Side-chain changes in a minibinder against endoribonuclease YbeY

This site on YbeY, an endoribonuclease from Alphaproteobacteria, poses a problem of mixed chemistry. Its strands place charged side chains beside nonpolar ones, and the flanking helix and loops present aromatic rings and exposed backbone. A binder has to cover the nonpolar surface while giving partners to the polar groups it buries. All structures and binding outcomes described here are computed, not measured.

Target sequence: MTSGAHIPSLRIAIEVARQGWTRSLPDAAKLGRQAARRALKAGLASGQPRPASLAGRPSLQCALILSDDAPVRVLNRDYRGKDQPTNVLSFAALDGLPLDSKGLAHHFPTDAPIHLGDVILALGTLKREAREQHKSLKQHYVHLVVHGVLHLLGFDHMRARDALRMEALEREVLAGLGWPDPYLLV

Starting binder sequence: DEELERRKEELERRLREASRGGPGDYLFRIFLAVFLQTWDELAFSPAAQESYIESKARIARRR

This is the structural model for those sequences.
């Protein structure tokens, strides 16, 4: 791969939709922006078709929505058919679009920036899972931001090979941020 | 100034229309909150405005 390819400017919008986030994790916005930017950079460098189709864009944006269990449960019900809590939901704007730049241009003119979508996190569920898994809230949050952002770039874990690829990229990003492997039992 | 405010209001209306057919008010409130946070960039780039609306319309329509 040539290292001379243009890399889009990356913008991370943070919406603190639940005041408890500031109390529970004062650095959430800073940490989330760092994690999301690293995840976007790693995904764009991965060679996978969806992120490759974004080369040459002037900018990419995504949003992190720091929310809680009730609103996330409603979205999980309405968009996933599961009326139950969950930790993170990713709403990828590009899902279902052609993987090549020409096909993508029918929806987003070639020189236009793209808002990739929204990653929405449920504070209560994150707190419970962190406790159950013996992780700090900070560690668990950073991992789920990376996970959710990679979903916006089209990574998934439906098949075993895809899961291994996505997990390897998550480990790479987290290691670069100074965090342990989230899939390793300790 | 008045023209920019009128344009902003038009885009908010288009955003609400693009969100129609999706689940409840919460998703629209998220879309609006992010729109307002990024208005500084959106106001000066029609391409960015259209891209934002298209992205949100796609999210709202799919399940």
């Amino acid at each position: 791969m040539t290292s001379g390819a243009h890399i889009p400017s990356l913008r991370i919008a943070i919406e603190v939709a639940r005041q408890g986030w500031t109390r529970s994790l004062p650095d959430a916005a800073k940490l989330g922006r760092q994690a999301a930017r690293r995840a976007l950079k790693a995904g764009l460098a991965s060679g996978q078709p969806r992120p490759a189709s974004l080369a040459g864009r002037p900018s990419l944006q995504c949003a992190l929505i720091l929310s809680d269990d009730a609103p996330v449960r409603v979205l999980n019900r309405d968009y996933r058919g599961k009326d139950q809590p969950t930790n993170v939901l990713s709403f990828a704007a590009l899902d279902g679009l052609p993987l090549d730049s020409k096909g993508l241009a029918h929806h987003f003119p070639t020189d236009a920036p793209i808002h990739l979508g929204d990653v929405i996190l449920a504070l209560g569920t994150l707190k419970r899972e962190a406790r159950e898994q013996h992780k700090s809230l900070k560690q668990h949050y950073v991992h789920l931001v990376v996970h959710g952002v990679l979903h916006l770039l089209g990574f998934d874990h439906m098949r075993a090979r895809d899961a291994l690829r996505m997990e390897a990229l998550e480990r790479e990003v987290l290691a670069g941020l100074g965090w342990p492997d989230p899939y390793l039992l300790v | 100034d008045e023209e920019l405010e009128r344009r902003k209001e038009e885009l908010e209306r288009r955003l609400r229309e693009a969100s129609r057919g999706g689940p409840g008010d919460y998703l629209f409130r998220i879309f609006l909150a992010v729109f307002l946070q990024t208005w500084d960039e959106l106001a000066f780039s029609p391409a960015a405005q259209e891209s934002y609306i298209e992205s949100k319309a796609r999210i709202a329509r799919r399940r």

The 63-residue binder meets the target mainly through its second and third helices. Each step changes the binder and compares the result with the reference, the best design so far, which is initially the starting sequence.

E41N is predicted to bind more weakly. In the binder's second helix, Glu41 forms a salt bridge with Arg11 on a target strand. Asparagine still touches the arginine and hydrogen-bonds to it, but a shorter, neutral side chain probably cannot replace the charge pairing.

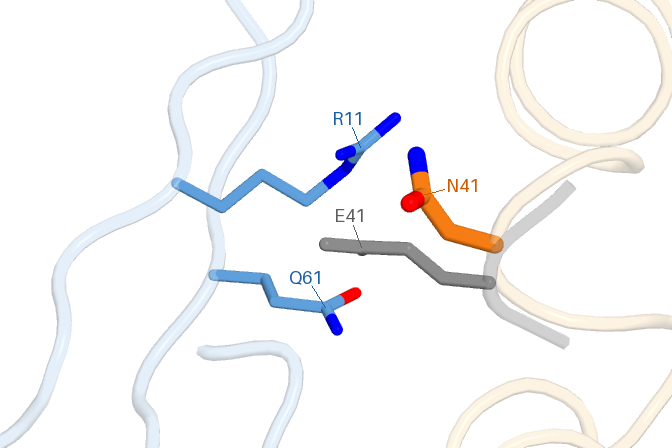
E41N near target Arg11 and Gln61, with the old side chain in gray, the new one in orange and target residues in blue. The close-ups each come from a single predicted structure, whose polar contacts are dashed; some don't hold up in repeat predictions, and the text doesn't count them.

With Y52Q, the modelled interaction gets much weaker. Tyr52, in the binder's third helix, rests against target His115, whereas glutamine only grazes His115 and Gln61. Binder Leu27 also loses contact with target Tyr79. The broad aromatic ring appears to provide packing that a flexible amide does not.

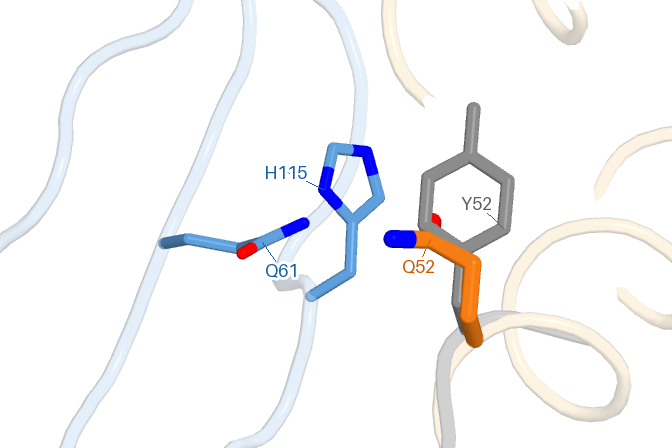
Y52Q near target Gln61 and His115.

S55Q+R62A is predicted to bind more weakly. Both positions lie in the third helix, where Ser55 hydrogen-bonds to the backbone of target His115 and Arg62 to that of target Ala92. Both bonds disappear, with glutamine lying against target Ala93 instead. The helix also loses contacts with target Phe108, Ala112 and Pro113. The cost cannot be assigned to either change alone.

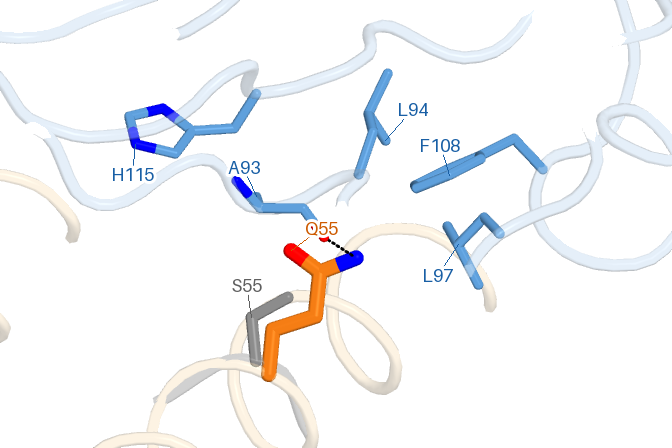
S55Q with target Ala93, Phe108 and His115, the old binder superimposed on the new pose.

R62D leaves predicted binding about the same, and the reference stays. Aspartate gives up the bond to target Ala92 and finds no lasting partner, while binder Arg63 settles against target Tyr79. Tolerance of a charge reversal suggests that Arg62 contributes little here, or that its neighbor compensates.

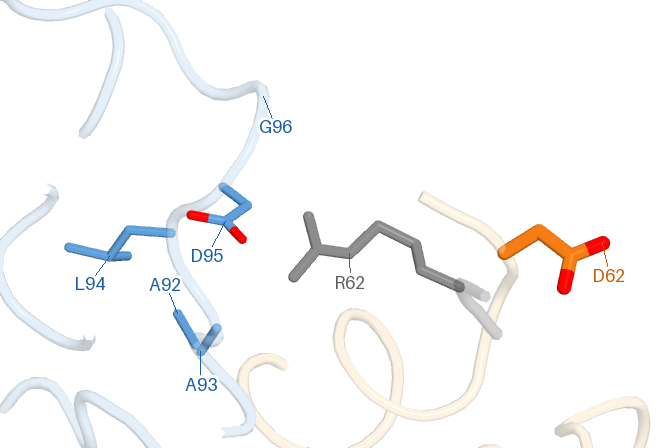
R62D beside the target loop around Ala92 and Asp95.

For S51P, the modelled interaction is much weaker. Proline touches target Phe108 but cannot make the serine's hydrogen bond to the backbone of target Pro113. Binder Ala47, Glu54 and Ser55 lose interactions with the same target loop. Proline lacks a backbone NH and may distort the third helix, which would account for losses on both sides of it.

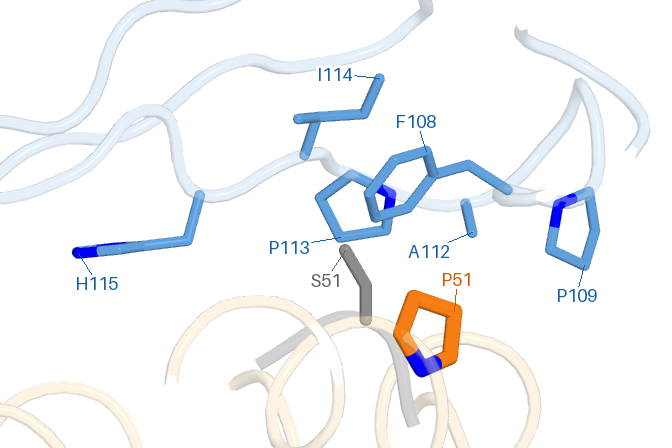
S51P near target Phe108, Pro113 and His115.

P23A+I59K is predicted to bind more weakly. In the loop before the binder's second helix, alanine trades the proline's contact with target Tyr79 for Leu75 and adds a backbone hydrogen bond to Asp78. In the third helix, Ile59 covers target Phe91 and Ala93; lysine keeps Phe91, leaves Ala93 and forms a salt bridge with target Asp118. The new polar bonds may not repay the lost nonpolar packing, though the changes are not separated.

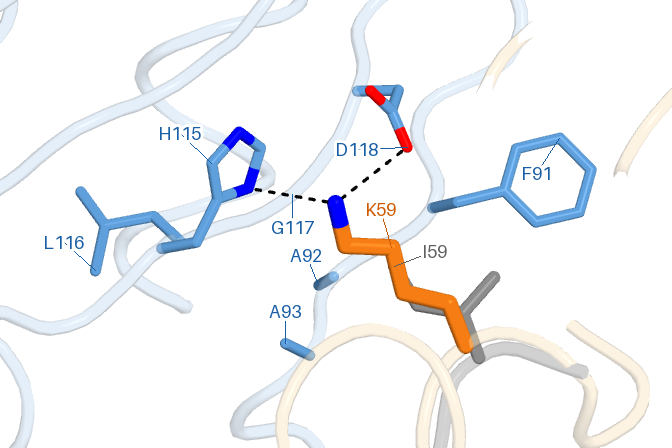
I59K near target Phe91, Ala93 and Asp118.

F31K+S55I is predicted to bind much more weakly, and the binder cannot be placed reliably. In the reference, Phe31 of the second helix just brushes target Asp118, and Ser55 bonds to the backbone of target His115. Isoleucine is bulkier and has no hydroxyl, while lysine replaces a ring with a charge. Without a dependable structure, the cause remains open.

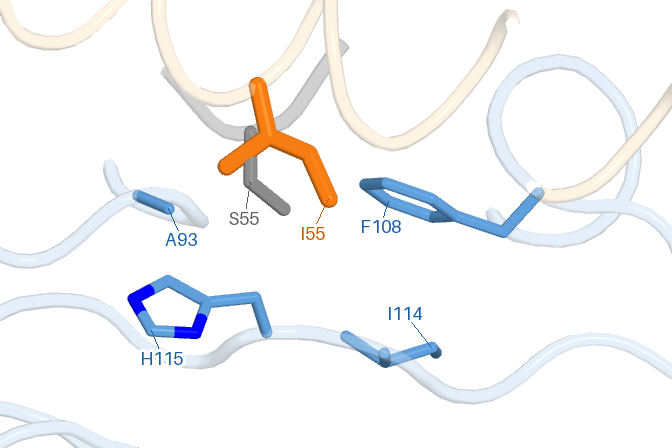
S55I near target Ala93, Phe108 and His115.

With E41I+S51I, the modelled interaction gets much weaker. Ile41 touches target Arg11 and Pro113 but cannot form a salt bridge. Ile51 meets target Phe108 and gives up the bond to Pro113. As with Pro51, binder Ala47 and Glu54 lose their contacts, and here binder Tyr26 also loses its bond to target Ser67. Lost charge pairing and crowding at the target loop could both contribute.

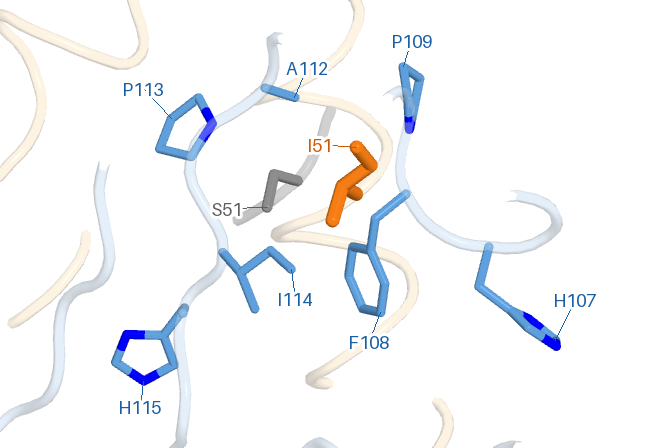
S51I near target Phe108, Ala112 and Pro113.

L27F+R63M is predicted to bind more weakly. Leu27, in the second helix, lies against target Leu75 and Tyr79; phenylalanine keeps Leu75 but leaves Tyr79 for Phe91 and Ile120. At the binder's C-terminus, methionine lies against target Tyr79 and Phe91, where arginine only skimmed Tyr79. Nonpolar contact broadens, so the contacts do not readily explain the decline.

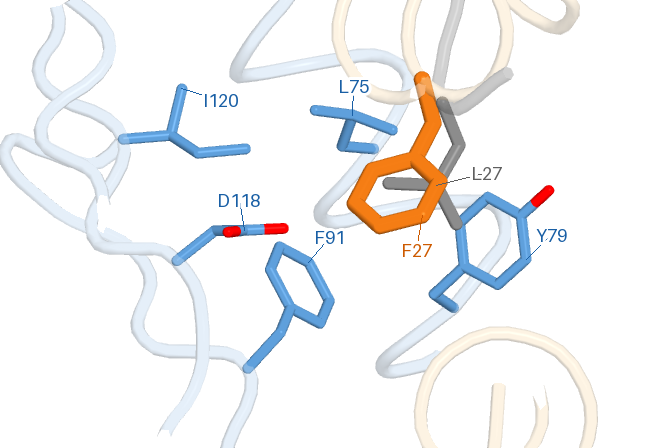
L27F among target Leu75, Tyr79, Phe91 and Ile120.

V34A+E41Y makes the modelled interaction much weaker. Valine in the second helix covers target Ala63, which the smaller alanine hardly reaches. Tyr41 lies against target Arg11 and Gln61 and hydrogen-bonds to Ser59, but the salt bridge is gone. Poorer packing and lost charge are both plausible causes.

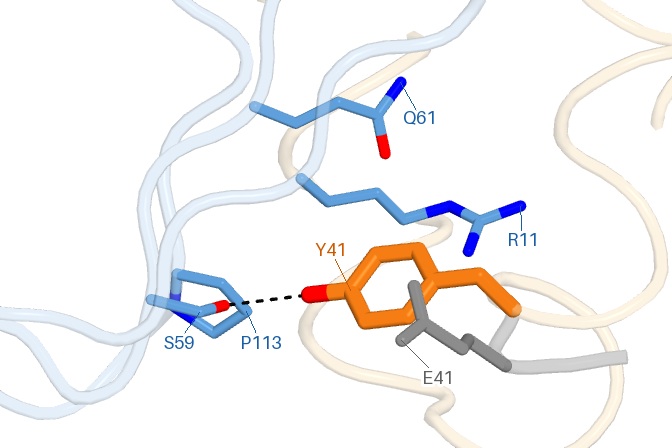
E41Y near target Arg11, Ser59 and Gln61.

S45N is predicted to bind more tightly and becomes the reference. Position 45 lies in the loop between the binder's second and third helices, and neither residue makes lasting contact with the target. Farther away, binder Arg62 gains a salt bridge with target Asp95. Asparagine may influence how the loop sets the helices, but local contacts do not explain the gain.

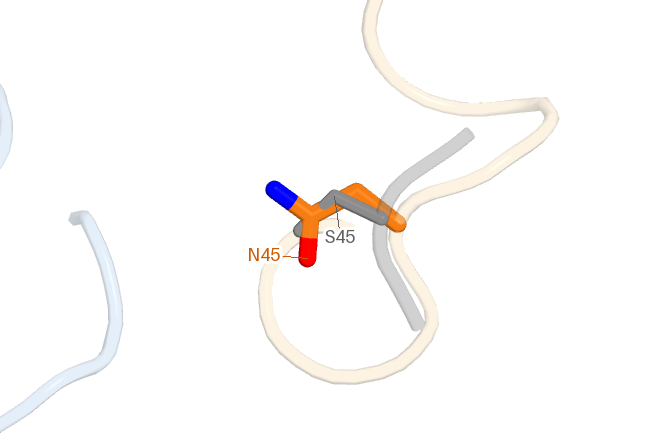
S45N, with no target residue close enough to be drawn.

With F31W+L42Y, the modelled interaction gets stronger, and both changes join Asn45 in the reference. Each puts a hydrogen-bond donor on an aromatic ring in the second helix. Trp31 bonds to target Asp118, which phenylalanine only brushed. Tyr42 bonds to target Gln61 and rests against Pro113, where leucine had no steady partner. Binder Gln37, Thr38 and Asp40 gain interactions with target Arg11, while Ala47, Ser51 and Glu54 lose their earlier ones with the target loop. The new hydrogen bonds probably help, but the credit belongs to the pair.

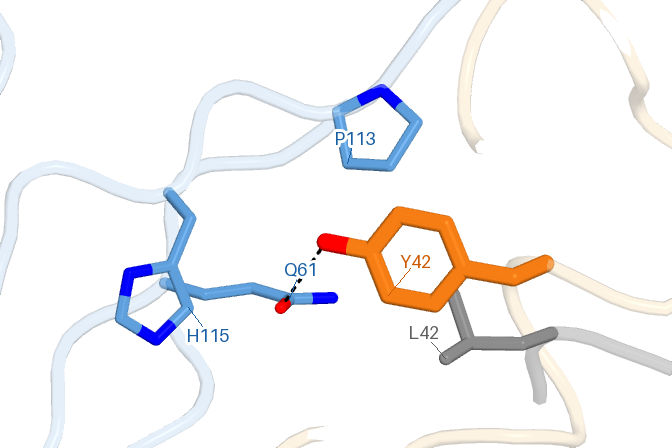
L42Y near target Gln61, Pro113 and His115.

L36D+T38F produces no clear change in predicted binding and is not kept. Both lie in the second helix, where position 36 stays clear of the target with either residue. Phe38 extends the threonine's contact with target Arg11 to Ala13, Gln61 and His115. However, binder Ile30 leaves target Ile120 and binder Arg63 loses a hydrogen bond to target Tyr79, so gains and losses may cancel.

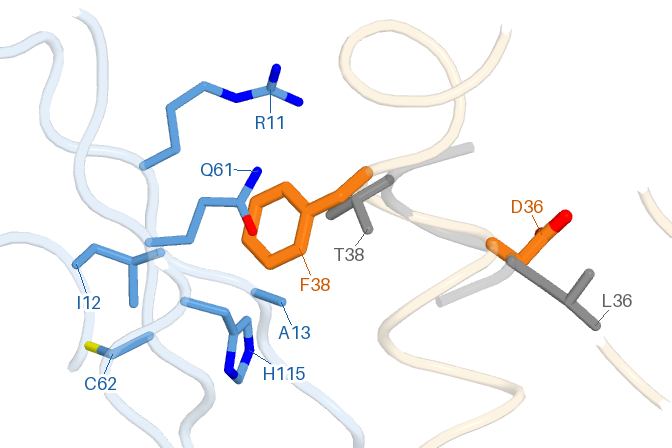
T38F and L36D with target Arg11, Ala13, Gln61 and His115.

I30A is predicted to bind much more weakly. From the second helix, Ile30 spans target Ile65 and Ile120, while alanine reaches only Ile65. Binder Tyr42 also leaves target Pro113. Ser51 and Ser55 of the binder regain their backbone hydrogen bonds, but these apparently cannot offset an underfilled hydrophobic patch.

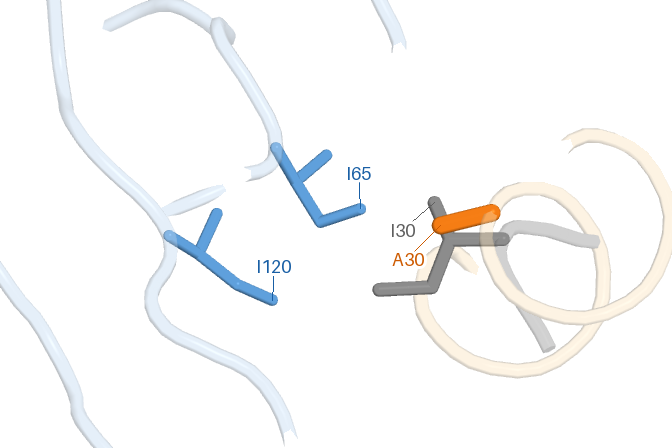
I30A near target Ile65 and Ile120.

For Y26L+D40Y, the modelled interaction is much weaker, with no trustworthy placement of the binder. Both changes lie in the second helix. Tyr26 had hydrogen-bonded to target Ser67 and covered Pro71 and Leu75, while Asp40 had paired with target Arg11. Leucine lacks the hydroxyl and tyrosine lacks the charge, so either could be responsible.

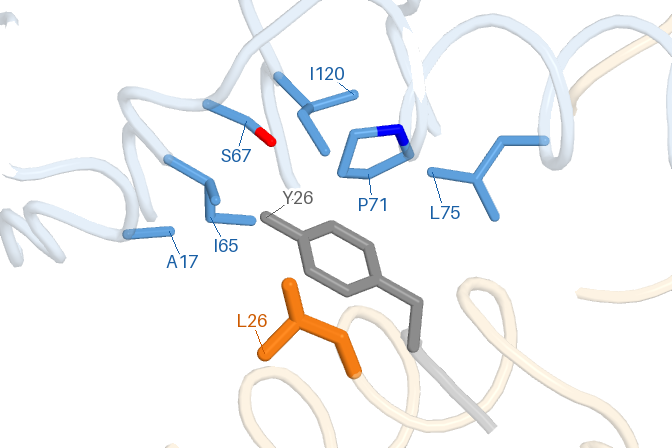
Y26L near target Ser67, Pro71 and Leu75.

Q37Y+R58K is predicted to bind much more weakly, and its position on the target is uncertain. In the reference, Gln37 of the second helix hydrogen-bonds to target Arg11, Glu15 and the backbone of Ile14. Arg58 of the third helix bonds to the backbone of target Ala93 and lies against Leu97. Tyrosine may not fit the amide's place, and lysine keeps the charge without arginine's reach, but their effects are not separated.

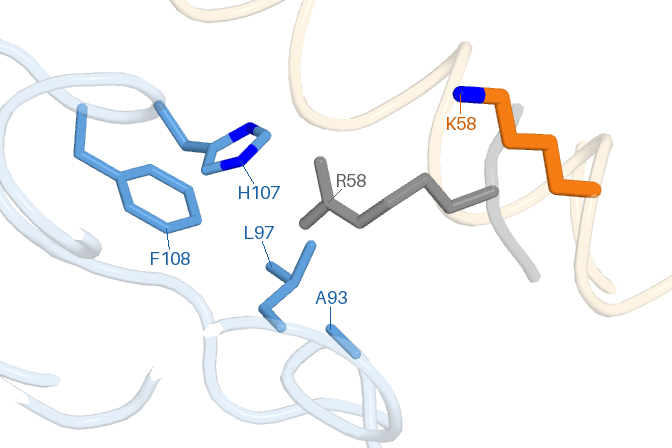
R58K near target Ala93, Leu97 and Phe108.

With D40H+R63V, the modelled interaction gets much weaker and no reliable complex emerges. Histidine removes the negative charge facing target Arg11. Valine removes the long side chain that, in the reference, lies along target Asp78 and Tyr79 and hydrogen-bonds to the latter. Both replacements of Asp40 accompany large losses, which suggests that its charge matters, although neither is tested alone.

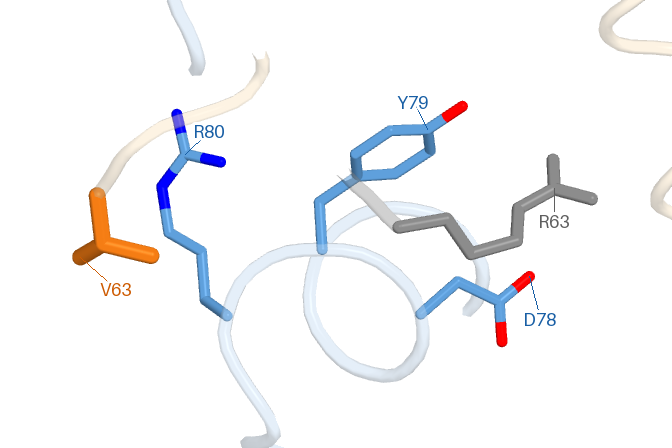
R63V with target Asp78, Tyr79 and Arg80, the variant superimposed on the earlier design's pose.

S55A is predicted to bind much more weakly. Binder Ser55 now lies against target Phe108, whereas alanine contacts His115. The third helix recovers earlier interactions with the target loop, but binder Ile30 leaves target Ile120, and binder Gln37 and Thr38 lose their hold on target Arg11. The serine may help seat both helices, though its local contacts alone do not explain so large an effect.

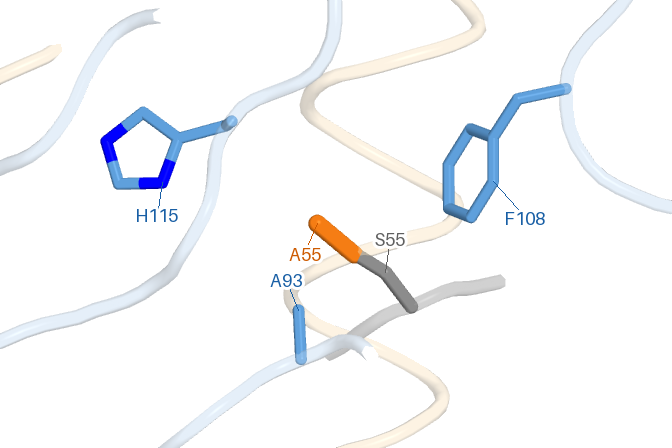
S55A near target Ala93, Phe108 and His115.

The best design overall carries F31W+L42Y+S45N. It is predicted to bind much more tightly than the starting sequence, and its interface is modelled with confidence.

Final binder sequence: DEELERRKEELERRLREASRGGPGDYLFRIWLAVFLQTWDEYAFNPAAQESYIESKARIARRR

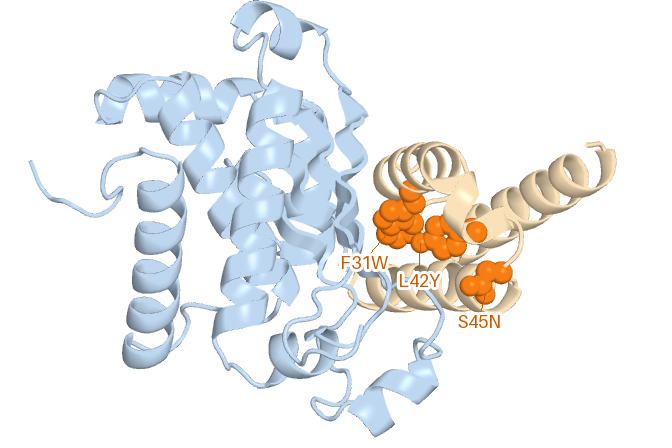
The final complex, with the target in pale blue, the binder in pale orange and the side chains that differ from the start as orange spheres.

The predictions favor a binder that fills this target's nonpolar patches and matches the polar groups around them. Single changes give the clearest support for a sizable hydrophobic residue at binder position 30 over target Ile65 and Ile120, an aromatic ring at 52 against target His115, an acid at 41 facing target Arg11, and serine at 51 and 55 beside target Phe108. Asparagine at 45 is favored without touching the target.

Paired changes favor Trp31 and Tyr42 together, as donors to target Asp118 and Gln61. Less directly, they support keeping the binder's Leu27, Val34 and Ile59 for nonpolar packing, Asp40 for charge pairing, and Tyr26, Gln37, Arg58 and Arg63 for hydrogen bonds. Binder positions 36, 38 and 62 appear more tolerant. The predictions argue against shrinking the nonpolar side chains, neutralizing the acids near target Arg11, placing proline at 51 or replacing Ser55, and they show that added contact does not by itself tighten modelled binding.